# Variants of a minibinder against Legionella UmuD

The target was the SOS (error-prone) mutagenesis protein UmuD (RumA) from Legionella.

Target sequence: MPRGGKREGSGRPKGSNTYGESTHPLRIPASRLEDVKAFLATGVTNYAMPLFSSTVRAGSPTSADDYIEDYIDLNTHFSKQPGSTFLVTASGDSMVNANIQDGDMLVVNKDIKPTHGKIVIASVAGELTVKRLAILPGRIHLVAENPNYLPIVVNDETSLVILGVVTHIIHSAT

Starting binder sequence: MKVEEVLKLVVEALEKQGYKVVDAVINSDDEPPVGQIFIYLEDGSRVNITFEVDEDGDVKEAAWEKTSASQ

Predicted starting complex, target first:
């Protein structure tokens, strides 16, 4: 238990340091010191972005801030619980009719129950794929959203692991 | 019932319910005996059918999903 005393705040008012707030001493490996200083200097620990509305709520707008409806941190927006969400880069054209294009980033939730009609990330015989889940009596089809592909039939002898349900598609406009 | 007959009946049922079918595509194979039907509706939605056929080429197992048009 540290003892109180003159050491805290000795010779200087609280908040008069470089950071404008109280601080605690920390021992840092010398090789990492500049990294820590850079982190502290940026002050960036929150990536929330303003969400604009299509209209101003009242009166005539006087600045861009009048359009702000909310602030969204996408990490917490997608992931309601730690570890519930992961990302996959889509490859190929088997899901184009679901507007999933080659190179799209898919947001996948491990905690959503994979029911009929969901788009899932699945491992079939050790290979990952993105397909729509179809549940039939006594079996599963993994169905492409592209009429040029045949369904994959999953039976009792097929190694199937559904890793999660696709909840969002991030398509780069560029 | 052959897959083409299934398609005709599904299209008729959809139109009786007030949907307008604008196109349909069938893709199937004999080995494996599986296929799918994509039915495109004028409102931008789709009816997708996945199916298996028996030894006589008749549809025996099927499931379907109606999806909204993607934006």
């Amino acid at each position: 238990m540290p003892r109180g005393g003159k050491r805290e705040g000795s010779g200087r008012p609280k908040g008069s340091n470089t950071y404008g707030e109280s601080t605690h001493p920390l021992r840092i490996p010398a090789s990492r010191l500049e990294d820590v200083k850079a982190f502290l200097a940026t002050g960036v620990t929150n990536y929330a972005m303003p969400l604009f509305s299509s209209t101003v709520r009242a009166g005539s707008p006087t600045s861009a801030d009048d359009y702000i409806e909310d602030y969204i941190d996408l990490n917490t927006h997608f992931s309601k619980q730690p570890g519930s969400t992961f990302l996959v880069t889509a490859s190929g054209d088997s899901m184009v009719n679901a507007n999933i294009q080659d190179g799209d980033m898919l947001v996948v939730n491990k905690d959503i129950k994979p029911t009929h009609g969901k788009i899932v990330i699945a491992s079939v015989a050790g290979e990952l794929t993105v397909k729509r889940l179809a549940i039939l009596p006594g079996r599963i089809h993994l169905v492409a959203e592209n009429p040029n592909y045949l369904p994959i039939v999953v039976n009792d002898e097929t190694s199937l692991v559904i890793l999660g349900v696709v909840t969002h598609i991030i398509h780069s406009a560029t | 019932m052959k897959v083409e007959e299934v398609l005709k009946l599904v299209v008729e049922a959809l139109e009786k319910q007030g949907y307008k079918v604008v196109d349909a595509v069938i893709n199937s194979d004999d080995e494996p005996p599986v296929g799918q039907i994509f039915i495109y509706l004028e409102d931008g939605s789709r009816v997708n059918i996945t199916f298996e056929v028996d030894e006589d080429g008749d549809v025996k197992e099927a499931a379907w999903e109606k999806t909204s048009a993607s934006q």

All structures and outcomes were computed predictions; nothing was measured in the laboratory.

1. Phe38Leu altered a residue in the binder's second strand that lay against the target's loop residues Asn97, Glu145, Asn146 and Pro147. The variant ranked far lower than the start, which remained the working design. It could not be placed reliably on the target, suggesting that leucine was too small to replace the broad aromatic face.

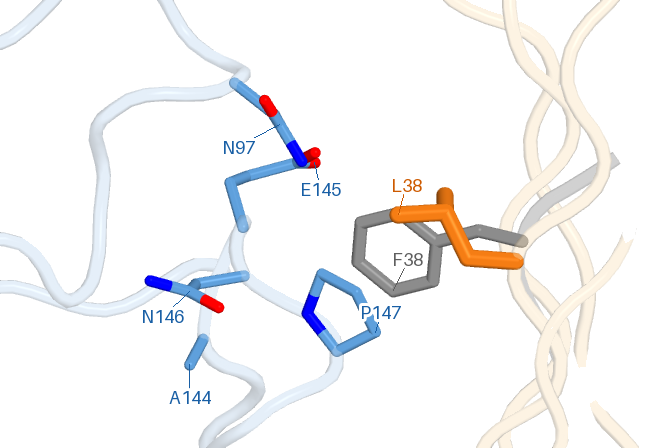
Phe38Leu, with the old side chain in gray, the new one in orange and target residues, including Asn97, Glu145 and Pro147, in blue. Only one of the repeated predictions is pictured each time, with dashes for its possible hydrogen bonds; the discussion ignores those that don't recur across predictions.

2. Gln36Leu replaced a second-strand glutamine that hydrogen-bonded to the target backbone at Asn146 and Tyr149 and touched Pro151. The result was a predicted gain, and this variant became the working design. Leu36 rested on target Pro147 and Pro151, whose nonpolar rings probably suited it better than a polar amide. Elsewhere, binder Glu65 gained a salt bridge to target Arg132, and binder Phe38 lost contact with target Asn97.

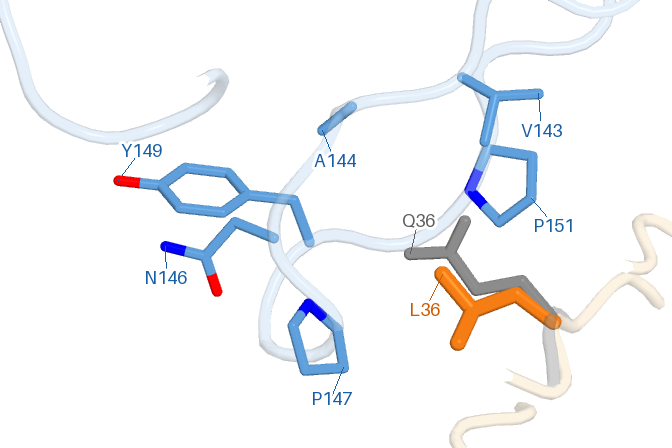
Gln36Leu beside target Asn146, Pro147, Tyr149 and Pro151.

3. In the binder's first strand, Asn27Leu removed an amide that hydrogen-bonded to the backbone of target Pro147 and contacted Leu150. A large predicted loss followed. No dependable binding mode emerged, plausibly because leucine, though similar in size, could not supply the hydrogen bond.

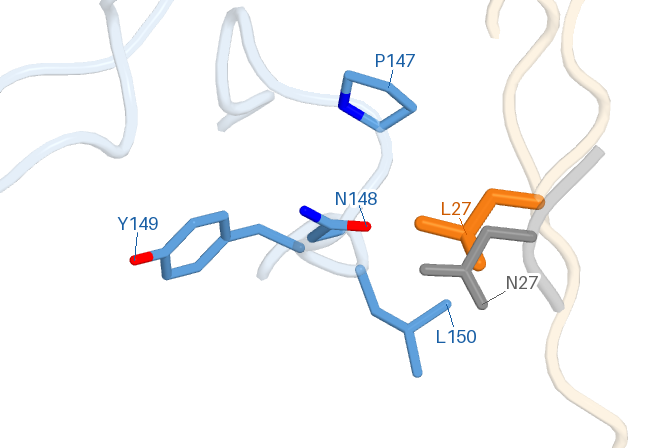
Asn27Leu with the target loop from Pro147 to Leu150.

4. Leu36Trp enlarged the binder side chain that met target Pro147 and Pro151. This variant was predicted to bind far worse than the working design. Its placement was uncertain, and the indole may have been too bulky for the space beside the prolines.

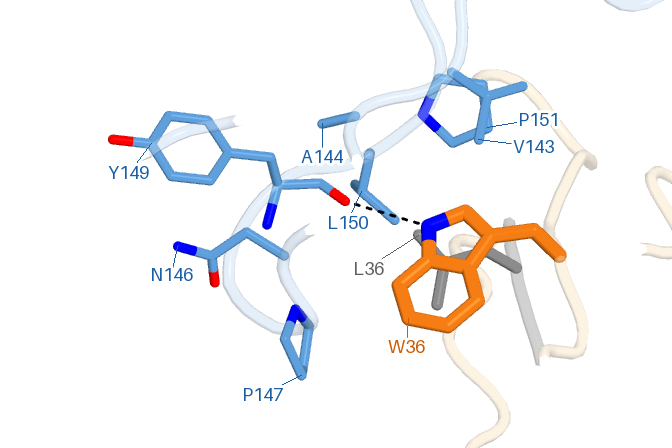
Leu36Trp among target residues including Val143, Pro147 and Pro151.

5. Leu36Met put an unbranched side chain in place of the same proline-facing leucine. It ranked far lower. Methionine still reached target Pro147 and Pro151, so the contacts did not explain the loss; leucine's branched, less flexible shape may have fitted better.

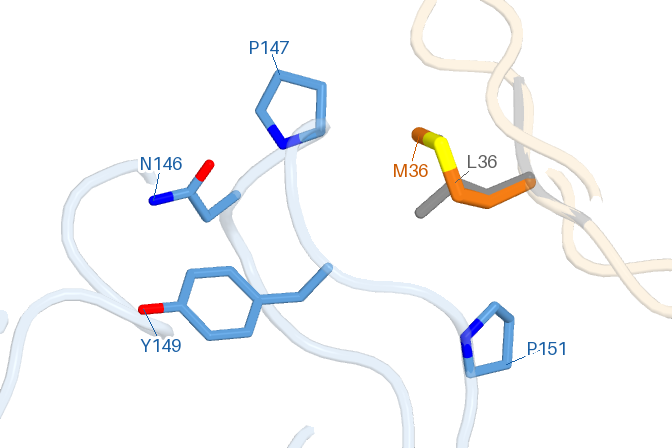
Leu36Met near target Asn146, Pro147, Tyr149 and Pro151.

6. Glu65Lys reversed the charge of a fourth-strand residue that formed a salt bridge with target Arg132 but also lay near the acidic target Glu145. The outcome was a predicted loss. Lys65 touched target Gly117 and Arg132, and repulsion from the arginine was a likely cause.

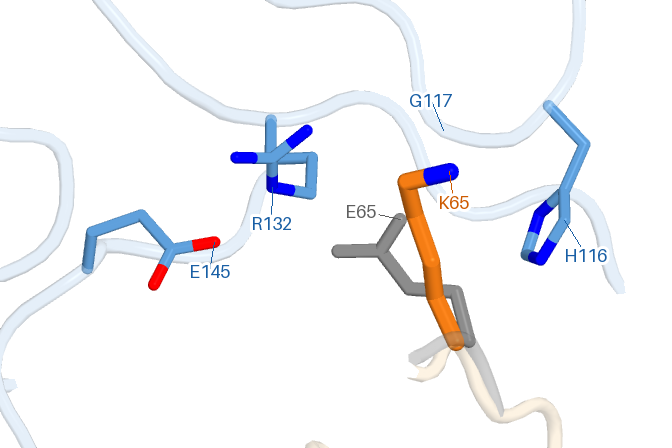
Glu65Lys with target His116, Gly117, Arg132 and Glu145.

7. Phe38Tyr added a hydroxyl to the binder ring that covered target Glu145, Asn146 and Pro147. The variant ranked lower. Tyr38 kept those contacts and added hydrogen bonds to the target backbone at Ala144 and Asn146, which left the loss without an evident cause. Burying the hydroxyl may have cost more than the bonds returned.

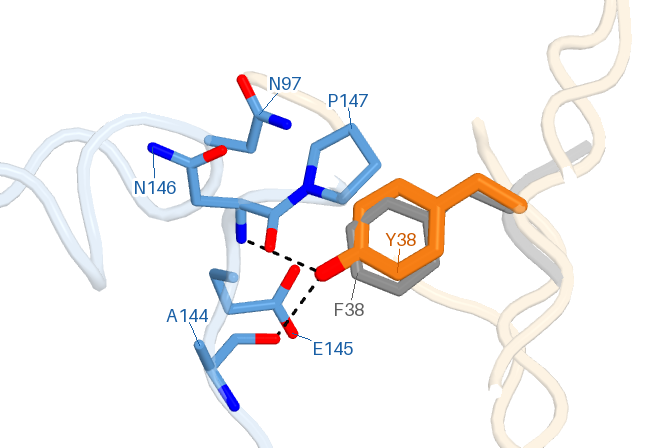
Phe38Tyr beside target Asn97 and the loop from Ala144 to Pro147.

8. Ser70Lys changed a loop residue near the binder's C-terminus that only grazed target Asn99. The ranking was essentially unchanged, and serine was retained. Lys70 made no consistent contact with the target and presumably remained in solvent.

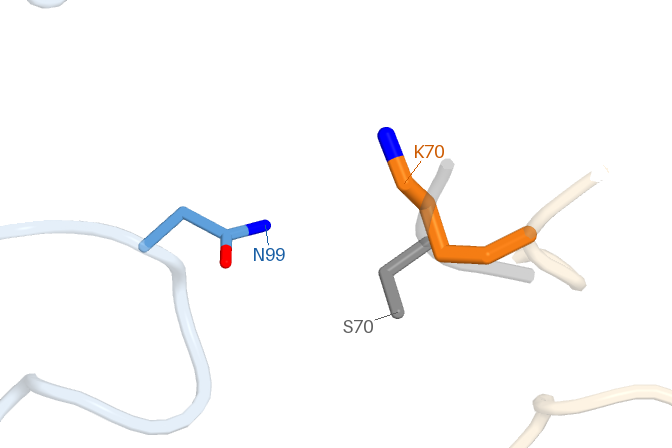
Ser70Lys and target Asn99.

9. Asn27Tyr substituted an aromatic ring for the binder amide that bonded to the backbone of target Pro147 and lay against Leu150. Predicted binding was much worse. The complex had no well-defined arrangement; as with leucine at this position, loss of the short amide's hydrogen bond was a plausible reason.

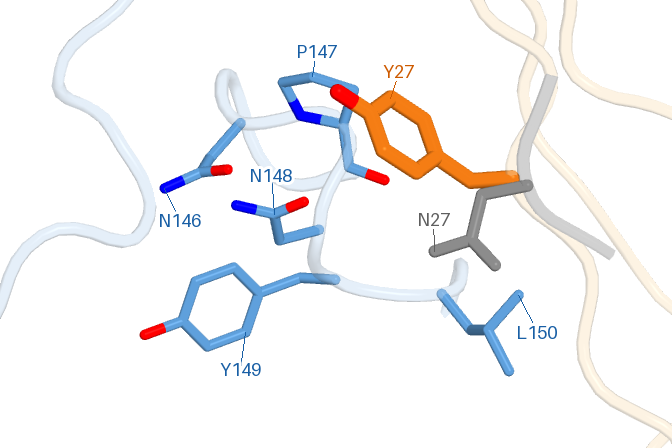
Asn27Tyr, superimposed on the working design's pose, with target Asn146 to Leu150.

10. Tyr40Val shortened a second-strand residue that, in the working design, made only marginal contact with target Asn97 and Pro147. It ranked about the same and was not carried forward. Val40 had no persistent target contact. Binder Asn27 gained a hydrogen bond to the backbone of target Asn148, and binder Glu65 reached target Gly117. Binder Leu36 left target Pro147, while binder Phe38 exchanged target Glu145 and Asn146 for Asn97. The tyrosine apparently contributed little, or these shifts offset its removal.

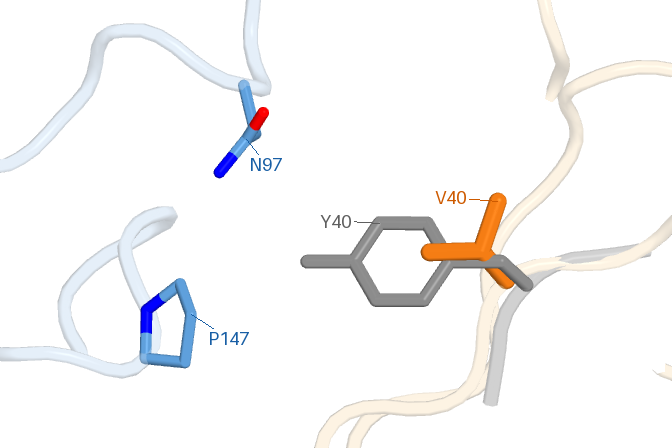
Tyr40Val near target Asn97 and Pro147.

11. Ala63Tyr introduced a large ring where a fourth-strand methyl group touched target Leu136. The predicted loss was large. Tyr63 contacted target His116 and Leu136, but binder Trp64 lost its backbone hydrogen bond to His116, and binder Glu65 no longer lay against target Arg132. The added bulk probably pushed this strand out of position.

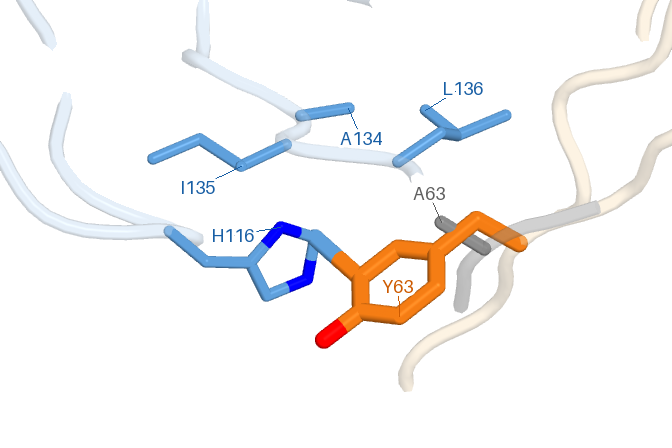
Ala63Tyr with target His116, Ala134, Ile135 and Leu136.

12. Phe51Ile altered a third-strand residue that scarcely reached target His141. The variant ranked far lower and had no reliable placement. So slight a contact did not account for this; the phenylalanine may instead have supported the binder's own fold.

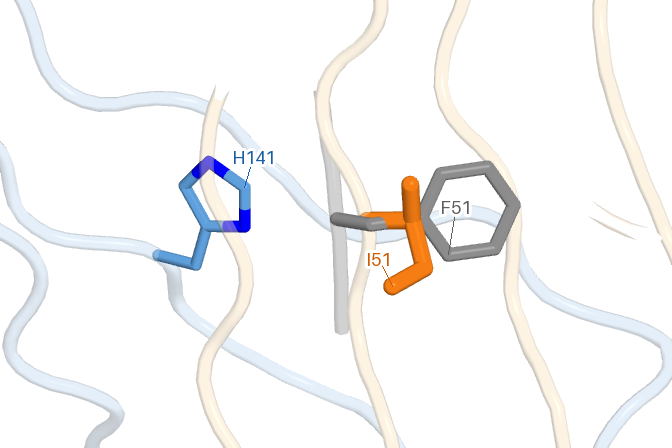
Phe51Ile, overlaid on the working design's pose, beside target His141.

13. Trp64Thr replaced a fourth-strand residue whose link to the target was a backbone hydrogen bond with His116. It was predicted to bind worse. Thr64 preserved that bond, so the contacts offered no explanation, although the tryptophan might have steadied the strand within the binder.

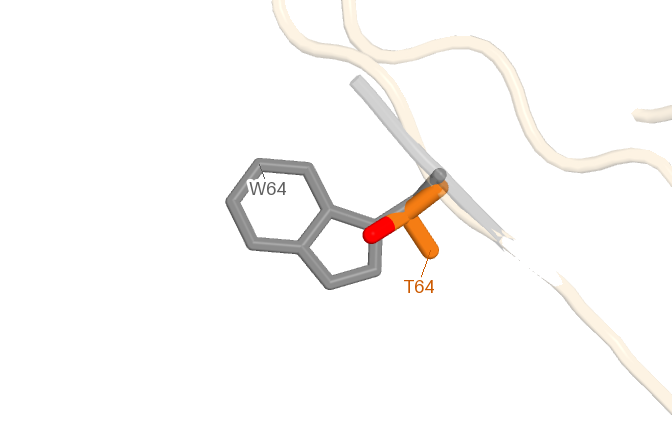
Trp64Thr, with no target residue near enough to be drawn.

14. Gly35Glu added a charged side chain at a second-strand position in faint contact with target Leu150 and Pro151. This brought a large predicted loss. The binder's position on the target became uncertain, perhaps because the site lacked room for glutamate or needed a backbone shape that favored glycine.

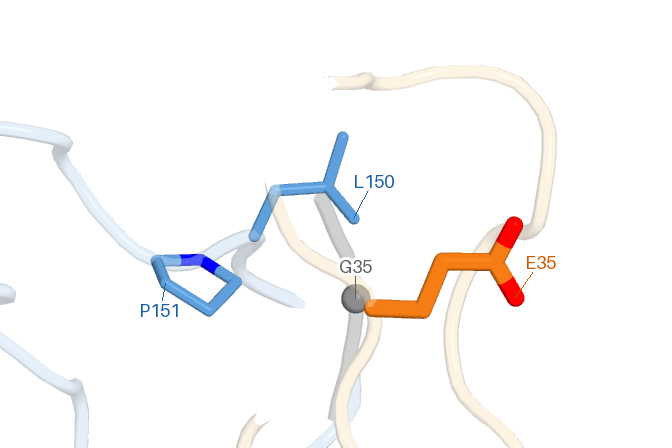
Gly35Glu, laid onto the working design's pose, with target Leu150 and Pro151.

15. Thr50Ile replaced a third-strand threonine that hydrogen-bonded to target His141 and sat against both His141 and Val143. The variant ranked far below the working design. No convincing complex was predicted; the missing hydroxyl, the extra bulk or both could have been responsible.

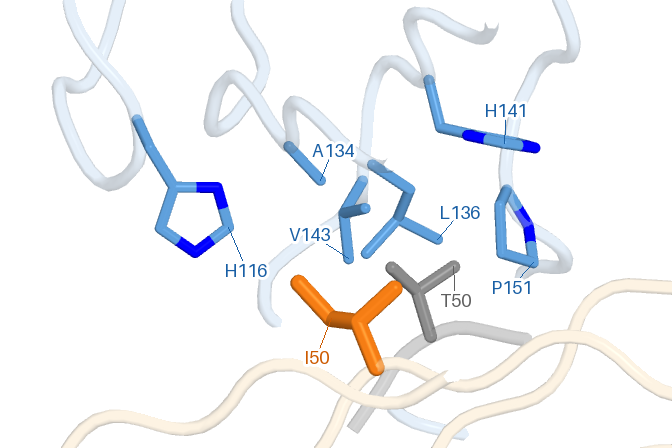
Thr50Ile among target residues including Leu136, His141 and Val143.

16. Glu65Phe placed an aromatic ring where the binder's glutamate paired with target Arg132 and lay close to Glu145. The variant ranked higher and became the working design. Phe65 lay against target Arg132 and Val143. Nonpolar packing, relief of repulsion from Glu145 and possibly a cation–π interaction with the arginine appeared to outweigh the lost salt bridge.

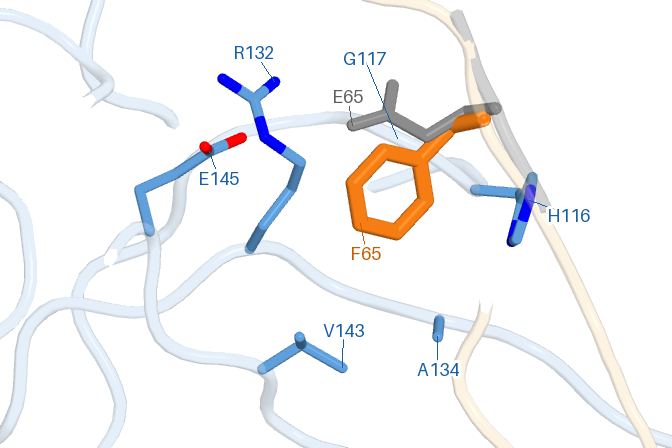
Glu65Phe with target residues including Arg132, Val143 and Glu145.

17. Ser70His changed the binder's loop serine, which now hydrogen-bonded to target Asn99. There was no appreciable predicted change, and the edit was not kept. His70 found no stable partner on the target. Binder Phe65 gained contacts with target His116 and Ala134, while binder Arg46 came near the like-charged target Arg132. The serine's bond seemed to matter little.

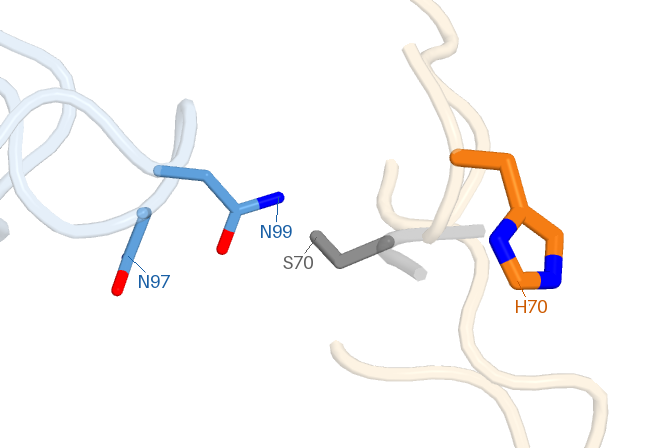
Ser70His near target Asn97 and Asn99.

The best design overall was Gln36Leu/Glu65Phe, which ranked far higher than the start and had a confidently predicted interface.

Final binder sequence: MKVEEVLKLVVEALEKQGYKVVDAVINSDDEPPVGLIFIYLEDGSRVNITFEVDEDGDVKEAAWFKTSASQ

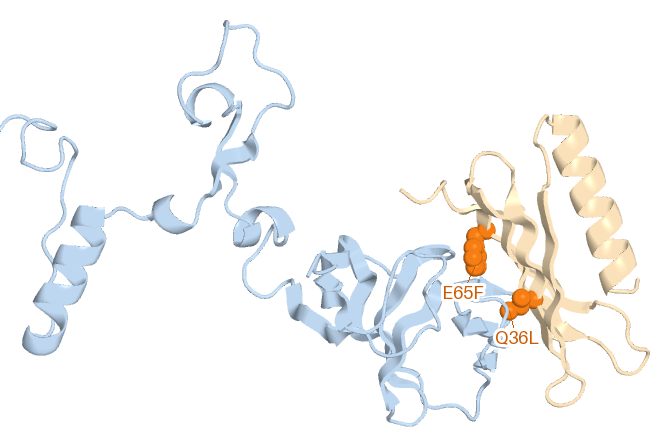
The final complex, with the target in pale blue, the binder in pale orange and the Gln36Leu/Glu65Phe side chains as orange spheres.

The predictions favored a binder sheet that presented closely fitted nonpolar side chains: leucine at position 36 against target Pro147 and Pro151, phenylalanine at 38 over target Glu145 to Pro147, a small residue at 63 beside target Leu136, and phenylalanine at 65 against target Arg132 and Val143. Short polar side chains were preferred at binder Asn27 and Thr50, which hydrogen-bonded to the target's Pro147 backbone and His141, respectively. Salt bridges from binder Arg46 to target Glu145 and from binder Glu52 to target Arg139 were also modelled, but those positions were not varied.

The predictions disfavored tryptophan or methionine at binder position 36, leucine or tyrosine at 38, a bulky ring at 63, a positive charge at 65, and hydrophobic replacements at 27 and 50. They also favored keeping binder Gly35, Phe51 and Trp64, although these met the target only lightly or through the backbone. Positions 40 and 70 tolerated the edits tried, with no predicted benefit.